The starting design is a 126-residue nanobody modelled against a LysR family transcriptional regulator from Streptomyces, where it sits across a helical surface and a neighboring loop.

Target sequence, possibly a single domain of the protein: MELRSLRHFSALAETLNFRVAAEHLHLTQPALTRSIAALERELGVQLFDRDKRHVALTADGAELLERAGEVLADAERLPPPPRG

Starting nanobody: QVQLQESGGGLVQAGGSLRLSCAASERTDDIDAMGWFRQGPGKEREFAAAIYLRDGDTYYADSVKGRFTISRDNDKNTVYLQMNSLKPDDTAVYYCAAYLFATDDDLYSPENVAYWGQGTQVTVSS

The two are predicted to dock like this:
């Protein structure tokens, strides 16, 4: 699981709107939907409800959001990895 | 990755019918909806029809409503577009589309499509 996927997840969880989250991340909406779907497949859980009207977190999504905040904060304290 | 394969295009006289098919690869569990867009000569790609795979709700462009019927066969990961009462204005390349995490407002814009097919030509002669 890459930190980028957690950043995409966190942005969507905060906004609950794919268009707005994609804009904040400088992604297209389809790129964000593919990133979230890939993360869900990797983890073997649904993080967001499939609702034709609204984006909402599942219970697993809410748990990941809490843990992602800790992981992302810890990653910012690390030195950047070497390029290449 | 999801791959989409269209079939069923061809040449037909005005007033005739065609049935398009689109088969999706094994990764259909991620797909909320599938549908069809079309692009006529010198025009932009426009929405024609879509269907949600879980509940079967359907959506149509006004220009095809009453003439086109979209349907699904979830056992075969396939959607169909039955096109009746065809007009020369229906001449276009028809593209299968698949959507992830789609609200119903997302269905009408090609910018929200996650995966595209390669397209199949439909030509309606006078």
């Amino acid at each position: 699981m890459e930190l980028r996927s957690l950043r995409h997840f966190s942005a969507l969880a905060e906004t609950l709107n794919f268009r707005v989250a994609a804009e904040h991340l400088h992604l297209t909406q389809p790129a964000l939907t593919r990133s979230i779907a890939a993360l869900e497949r990797e983890l073997g859980v649904q993080l967001f409800d499939r609702d034709k009207r609204h984006v909402a977190l599942t219970a697993d999504g809410a748990e990941l959001l809490e843990r992602a905040g800790e992981v992302l904060a810890d990653a910012e304290r690390l030195p950047p990895p070497p390029r290449g | 990755q999801v791959q989409l394969q269209e079939s069923g295009g061809g040449l037909v006289q005005a007033g005739g019918s065609l049935r398009l098919s689109c088969a999706a690869s094994e990764r259909t569990d991620d797909i909320d909806a599938m549908g069809w867009f079309r692009q006529g000569p010198g025009k932009e790609r426009e929405f024609a029809a879509a269907i949600y795979l879980r509940d079967g709700d359907t959506y149509y462009a006004d220009s095809v409503k009453g003439r086109f019927t979209i349907s699904r066969d979830n056992d075969k990961n396939t959607v169909y577009l039955q096109m009746n009462s065809l007009k020369p204005d229906d001449t276009a390349v028809y593209y299968c589309a698949a959507y992830l995490f789609a609200t119903d407002d997302d269905l009408y814009s090609p910018e929200n499509v996650a995966y595209w097919g390669q397209g199949t030509q439909v030509t309606v002669s006078s």

Residues are numbered sequentially along each chain, without an antibody scheme. All structures and effects on binding described here come from computation rather than measurement.

The binder's CDR3 covers the helices. Its Phe101 lies against target Phe18, Thr33, Ile36, Ala37 and Arg50, while binder Leu100, Ala114 and Tyr115 gather around target Arg34. Binder Thr103 and Asp104 follow the target loop at Lys52. Acidic residues in CDR1 and CDR2 form salt bridges: Asp30 with target Arg41, Asp32 with target Arg50, and Asp55 and Asp57 with target Lys52.

Each mutant is made from, and compared with, the reference, meaning the best design so far. Edits are always in the binder.

## Mutant 1: positions 32 and 115

With Asp32 to Phe and Tyr115 to Phe, the design ranks worse. Asp32 pairs with target Arg50 in the reference, and Tyr115 rests on target Arg34. The mutant cannot be placed reliably, so its contacts are unknown. Losing a salt bridge seems costlier than losing a hydroxyl, but the edits are not tested separately.

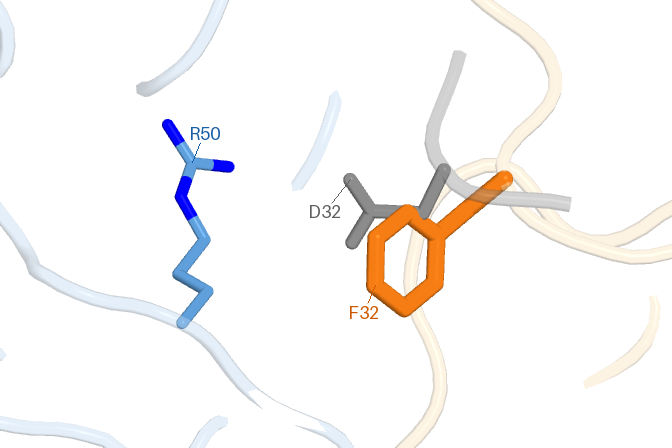
Asp32 to Phe beside target Arg50, with the old side chain in gray, the new one in orange and the target in blue. These views use one predicted model apiece and draw its polar contacts as dashes; the description keeps to bonds found in a majority of the models.

## Mutant 2: positions 101, 104 and 114

Phe101 to Met, Asp104 to Glu and Ala114 to Asp are together expected to hurt badly. The broadly packed ring at 101 becomes a flexible chain, which may fill its site poorly. Residues 104 and 114 use their backbones to hydrogen-bond with target Lys52 and Arg34, respectively. New side chains could preserve such bonds, but no dependable complex emerges to show whether they do.

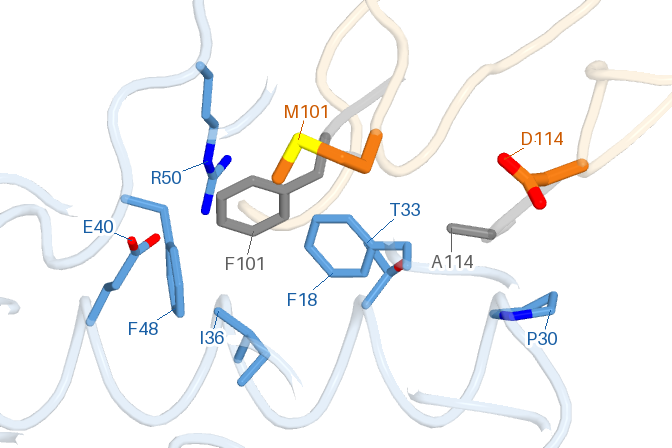
Phe101 to Met and Ala114 to Asp, with target Phe18, Pro30, Thr33, Ile36 and Arg50.

## Mutant 3: positions 30 and 101

After Asp30 to Gly and Phe101 to Met, the modelled interaction gets much weaker. Glycine has no side chain to replace Asp30 against target Ala37 and Arg41, and the mutant's placement is uncertain. Methionine at 101 is shared with the previous mutant, which suggests, without proving, that the ring matters.

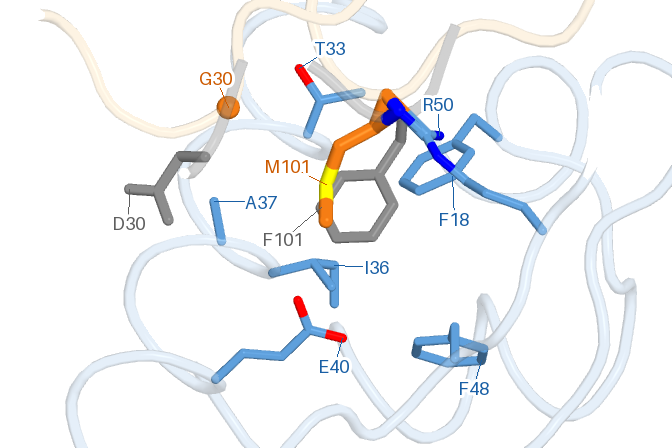
Phe101 to Met and Asp30 to Gly, with target Phe18, Thr33, Ile36, Ala37 and Arg50.

## Mutant 4: positions 52 and 106

The pair Tyr52 to Leu and Asp106 to Glu is computed to be strongly unfavorable. In the reference, binder Tyr52 lies against target Lys52, and Asp106 hydrogen-bonds to target Gln29. A longer acid might misalign that bond, and leucine offers lysine no aromatic face, though the predicted structure is too uncertain to confirm either idea.

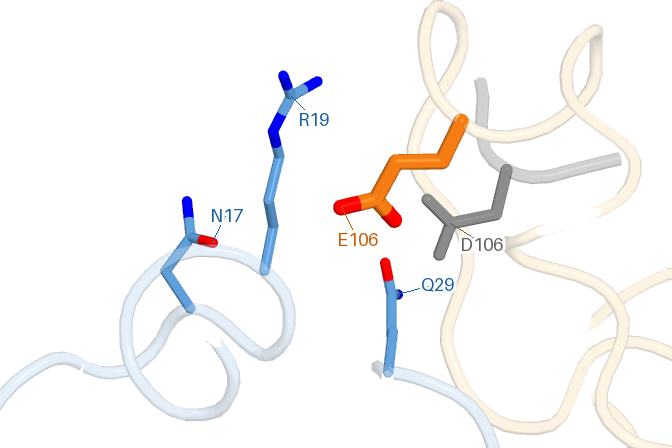
Asp106 to Glu near target Asn17, Arg19 and Gln29.

## Mutant 5: positions 102, 103 and 115

Combining Ala102 to Phe, Thr103 to Val and Tyr115 to Thr is expected to hurt. Ala102 only grazes target Lys52, Thr103 sits against target Lys52 and Arg53, and Tyr115 covers target Arg34. The new contacts are unresolved. Crowding beside the target loop, a lost hydroxyl at 103 or reduced packing at 115 could each contribute. The starting design remains the reference.

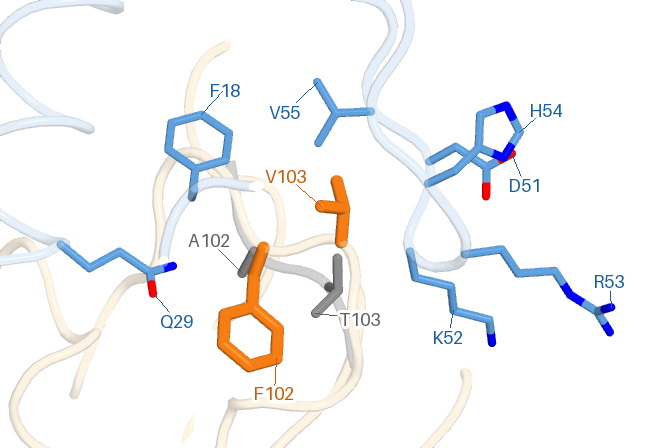
Thr103 to Val and Ala102 to Phe along the target loop from Asp51 to Val55.

## Mutant 6: positions 30 and 111

Asp30 to Glu with Glu111 to Asp ranks better, and both edits enter the reference. Glu30 keeps the salt bridge to target Arg41 but gives up the packing on target Ala37. Residue 111 only brushes target Pro30 before and after. Elsewhere, binder Asp32 loses its salt bridge to target Arg50, so these contacts do not explain the gain.

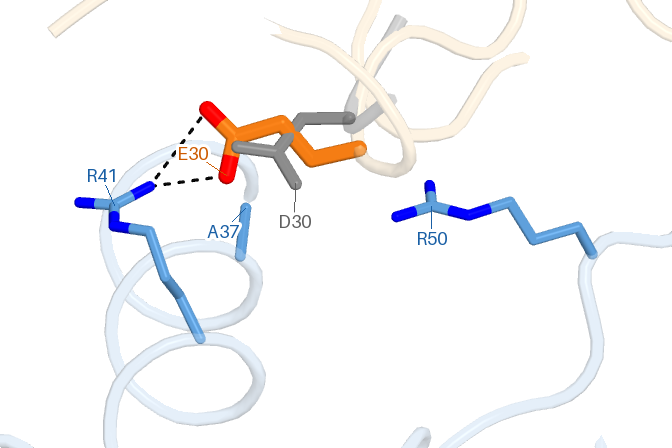
Asp30 to Glu with target Ala37, Arg41 and Arg50.

## Mutant 7: positions 57, 100 and 114

The mutant carrying Asp57 to Glu, Leu100 to Tyr and Ala114 to Val ranks far worse than the new reference. There, Asp57 pairs with target Lys52, Leu100 lies on target Thr33 and Arg34, and the Ala114 backbone bonds to that same arginine. No reliable arrangement is found afterward. Larger side chains at 100 and 114 may crowd the helix.

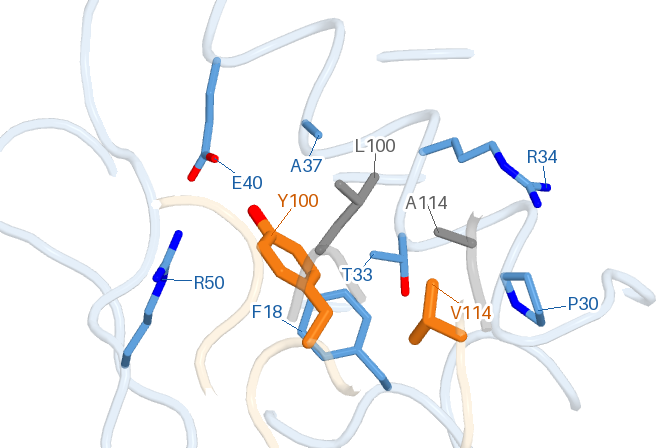
Leu100 to Tyr and Ala114 to Val, with target Pro30, Thr33, Arg34 and Ala37.

## Mutant 8: positions 100 and 106

Leu100 to Thr and Asp106 to Gln make the modelled interaction much weaker. Threonine is shorter and more polar than leucine, so it probably covers target Thr33 and Arg34 less well. Glutamine removes the charge from the hydrogen-bond partner of target Gln29. Where the mutant would sit is unclear.

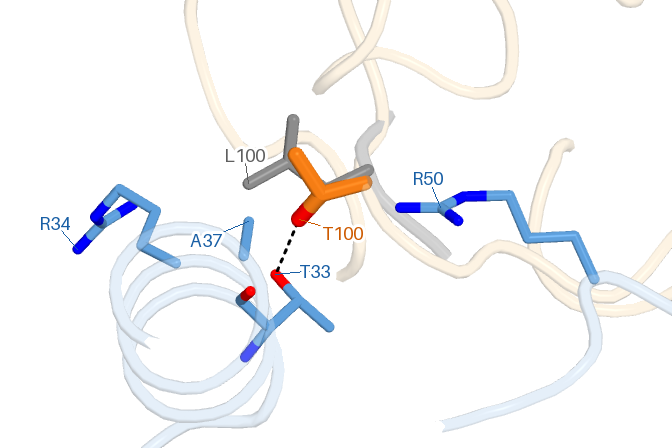
Leu100 to Thr beside target Thr33, Arg34, Ala37 and Arg50.

## Mutant 9: positions 54, 101 and 104

Together, Arg54 to Ser, Phe101 to Trp and Asp104 to Glu are computed to be highly unfavorable. Serine removes a positive charge near target Arg50, but also the long side chain that leans on it. Tryptophan may be too large for the site at 101, while glutamate could in principle keep the backbone bond to target Lys52. Without a trustworthy structure, the cause stays open.

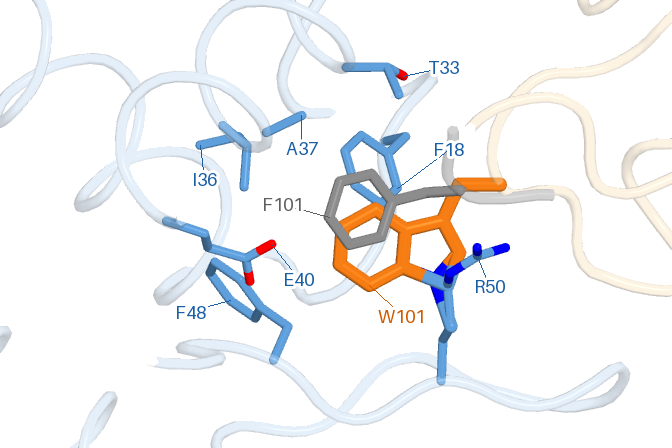
Phe101 to Trp among target Phe18, Thr33, Ile36, Ala37, Glu40 and Arg50.

## Mutant 10: positions 100 and 106

Leu100 to Glu plus Asp106 to Thr is expected to hurt considerably. An acid near target Arg34 looks attractive on paper, but leucine's role there is packing, which a carboxylate may perform poorly. Threonine may also fail to reach target Gln29. Neither new side chain can be located with confidence.

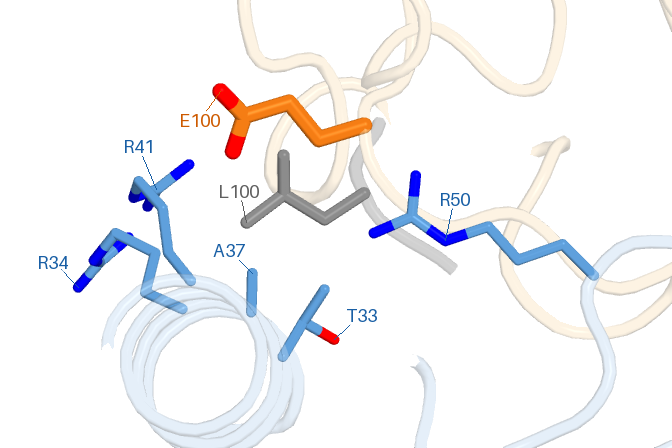
Leu100 to Glu with target Thr33, Arg34, Arg41 and Arg50.

## Mutant 11: positions 54 and 101

With Arg54 to Asn and Phe101 to Leu, the design ranks much worse. Both original residues touch target Arg50, and Phe101 also spreads over the helical surface. The mutant has no well-defined binding mode. Leucine is hydrophobic but lacks a flat ring, so shape may matter at 101, although the loss of Arg54 could also be responsible.

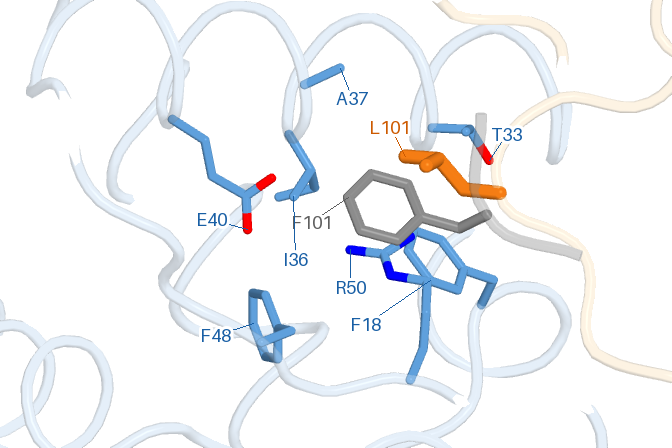
Phe101 to Leu among target Phe18, Thr33, Ile36, Ala37 and Arg50.

## Mutant 12: positions 54 and 102

Under Arg54 to Glu and Ala102 to Val, the modelled interaction gets far weaker. Reversing the charge at 54 should relieve repulsion from target Arg50, yet no convincing complex results. The arginine's packing may be worth more than its charge costs. Alternatively, branched valine may not fit where Ala102 skims target Asp51 and Lys52.

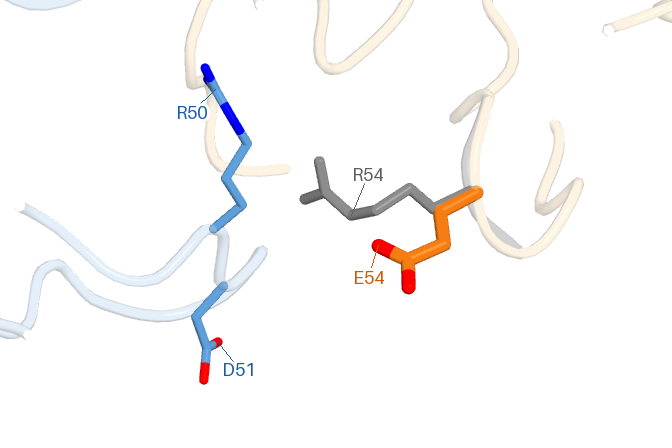
Arg54 to Glu near target Arg50 and Asp51, with the mutant laid onto the reference's pose.

## Mutant 13: positions 104 and 112

Asp104 to Glu and Asn112 to Phe are computed to be favorable, and both are carried forward. Glu104 retains the backbone-to-backbone hydrogen bond with target Lys52 and now also packs against that residue. Phe112 meets target Gln29, as asparagine does, but offers a broader surface. Either could account for the gain. Glu104 is evidently tolerated here, which casts suspicion on its companion edits in mutants 2 and 9.

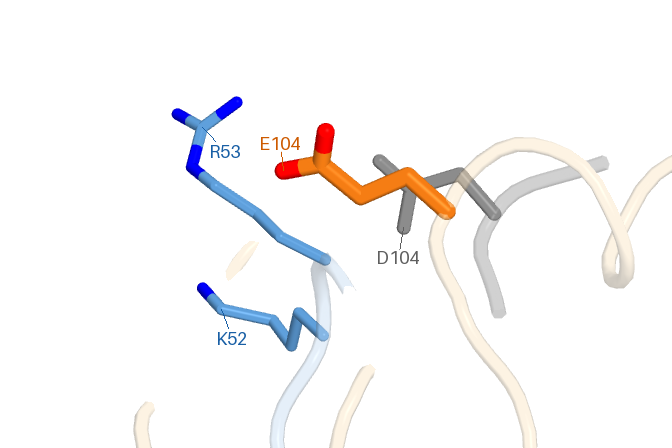
Asp104 to Glu beside target Lys52 and Arg53.

## Mutant 14: positions 52, 101 and 112

With Tyr52 to Ile, Phe101 to Tyr and Phe112 to Ile, the modelled interaction gets stronger, and this mutant becomes the reference. Tyr101 preserves the ring's packing and adds hydrogen bonds to target Glu40 and the backbone of target Ala37. Its hydroxyl appears to suit the polar edge of this partly hydrophobic site.

Ile112 reaches target Phe18 and Thr33 as well as Gln29, and the backbone of binder Leu100 gains a hydrogen bond to target Arg50. Binder Ile52 loses the tyrosine's contact with target Lys52, which seems dispensable in this setting. No single edit can be given the credit.

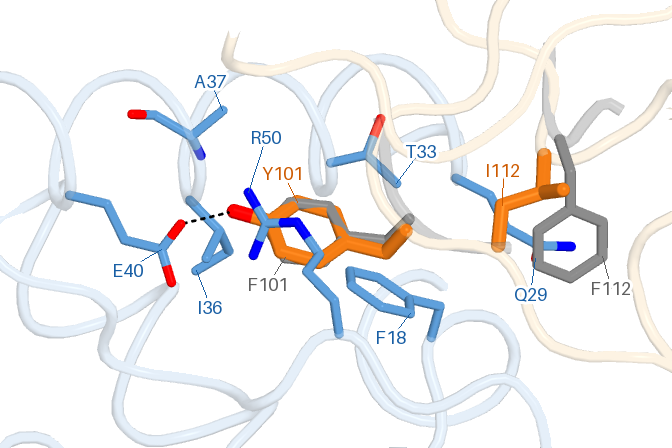
Phe101 to Tyr and Phe112 to Ile, with target Phe18, Gln29, Thr33, Ala37 and Glu40.

## Mutant 15: positions 106 and 112

Asp106 to Ser combined with Ile112 to Phe ranks worse. By now Asp106 has no persistent contact with the target, and serine makes none either. Phe112 touches target Phe18, Gln29 and Thr33, just as isoleucine does. However, binder Thr103 loses its packing on target Arg53, so the edits may act indirectly by shifting CDR3.

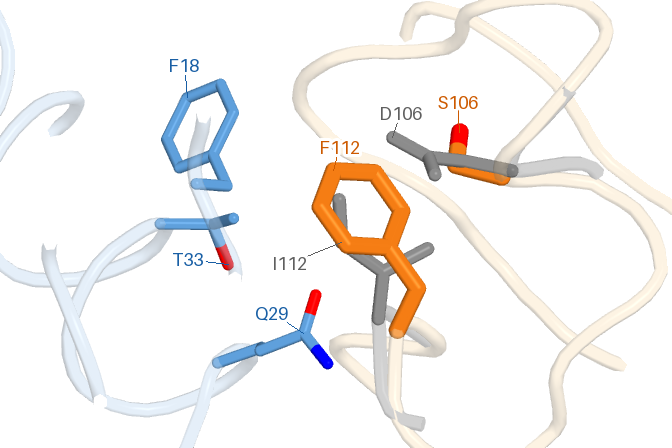
Ile112 to Phe and Asp106 to Ser, with target Phe18, Gln29 and Thr33.

## Mutant 16: positions 102 and 112

Ala102 to Pro and Ile112 to Asn are expected to hurt severely. Asparagine returns a polar group to the spot where isoleucine covers target Phe18, Gln29 and Thr33. Ala102 has only glancing contact with the target loop, but proline restricts the backbone right beside binder Tyr101. Both are plausible causes, and the mutant's position is too uncertain to distinguish them.

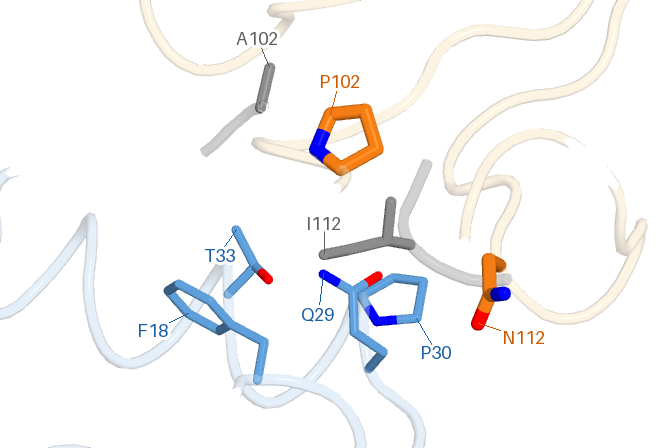
Ile112 to Asn and Ala102 to Pro, with target Phe18, Gln29, Pro30 and Thr33.

## Mutant 17: positions 55 and 104

Pairing Asp55 to Glu with Glu104 to Met is computed to be very unfavorable. The salt bridge from 55 and the backbone bond from 104 to target Lys52 both survive. Yet neither Met104 nor binder Thr103 now packs against that lysine, and binder Arg54 loses both its packing on target Arg50 and its bond to that residue's backbone. The fit along the target loop appears to loosen beyond the edited positions.

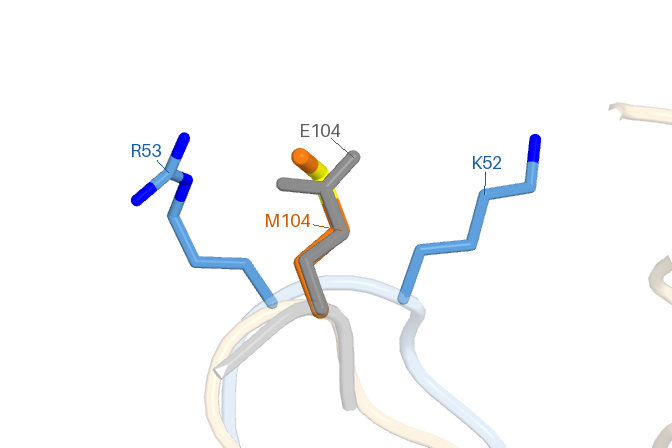
Glu104 to Met beside target Lys52 and Arg53.

## Mutant 18: positions 32 and 115

Asp32 to Glu and Tyr115 to Lys give a design that ranks far worse. In the reference, Asp32 rests against target Arg50 and Tyr115 against target Arg34. Lysine trades a ring for a positive charge beside an arginine, which is probably repulsive, and the longer acid may fit poorly. The mutant's own contacts cannot be established.

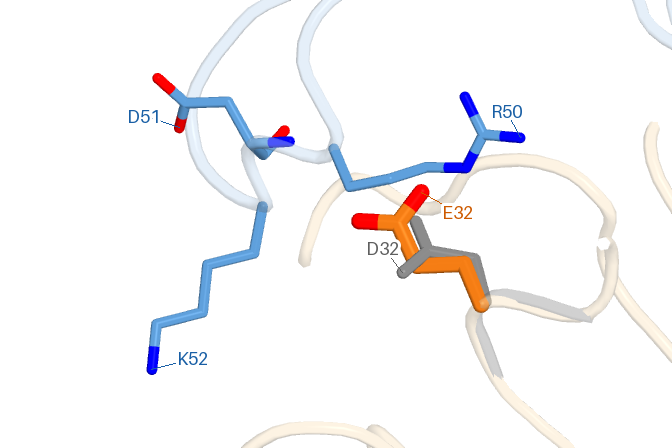
Asp32 to Glu near target Arg50, Asp51 and Lys52, with the mutant laid onto the reference's pose.

## The resulting design

The best design overall is mutant 14: QVQLQESGGGLVQAGGSLRLSCAASERTDEIDAMGWFRQGPGKEREFAAAIILRDGDTYYADSVKGRFTISRDNDKNTVYLQMNSLKPDDTAVYYCAAYLYATEDDLYSPDIVAYWGQGTQVTVSS

It differs from the start by Asp30 to Glu, Tyr52 to Ile, Phe101 to Tyr, Asp104 to Glu, Glu111 to Asp and Asn112 to Ile. It ranks far better than the starting design, and its interface is predicted with moderate confidence.

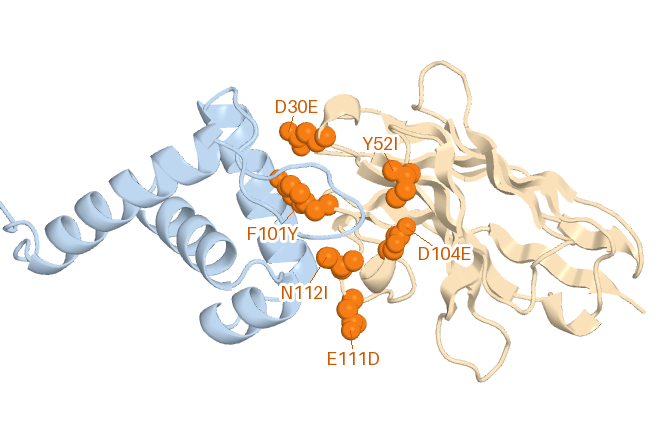
The whole final complex, with the target in pale blue, the binder in pale orange and side chains that differ from the start as orange spheres.

Against the target's helices, the predictions favor closely fitted packing from CDR3. Binder position 101 is central, preferably a tyrosine whose ring lies against target Phe18 and Ile36 while its hydroxyl reaches target Glu40. Around it, they favor aliphatic side chains at binder 100 and 112, with a small Ala114 and an aromatic Tyr115 beside target Arg34.

For the target's basic residues, the predictions favor acids at binder 30, facing target Arg41, and at 55 and 57, facing target Lys52. Charge alone seems insufficient along the target loop, where binder Asp32, Arg54, Thr103 and Glu104 supply packing and the last of these pairs backbone to backbone.

The predictions disfavor Met, Leu or Trp at binder 101, polar or bulkier residues at 100, larger residues or proline at 102, and the loss of Arg54 or Tyr115. Every mutant combines several edits, so these preferences are inferred from patterns across them.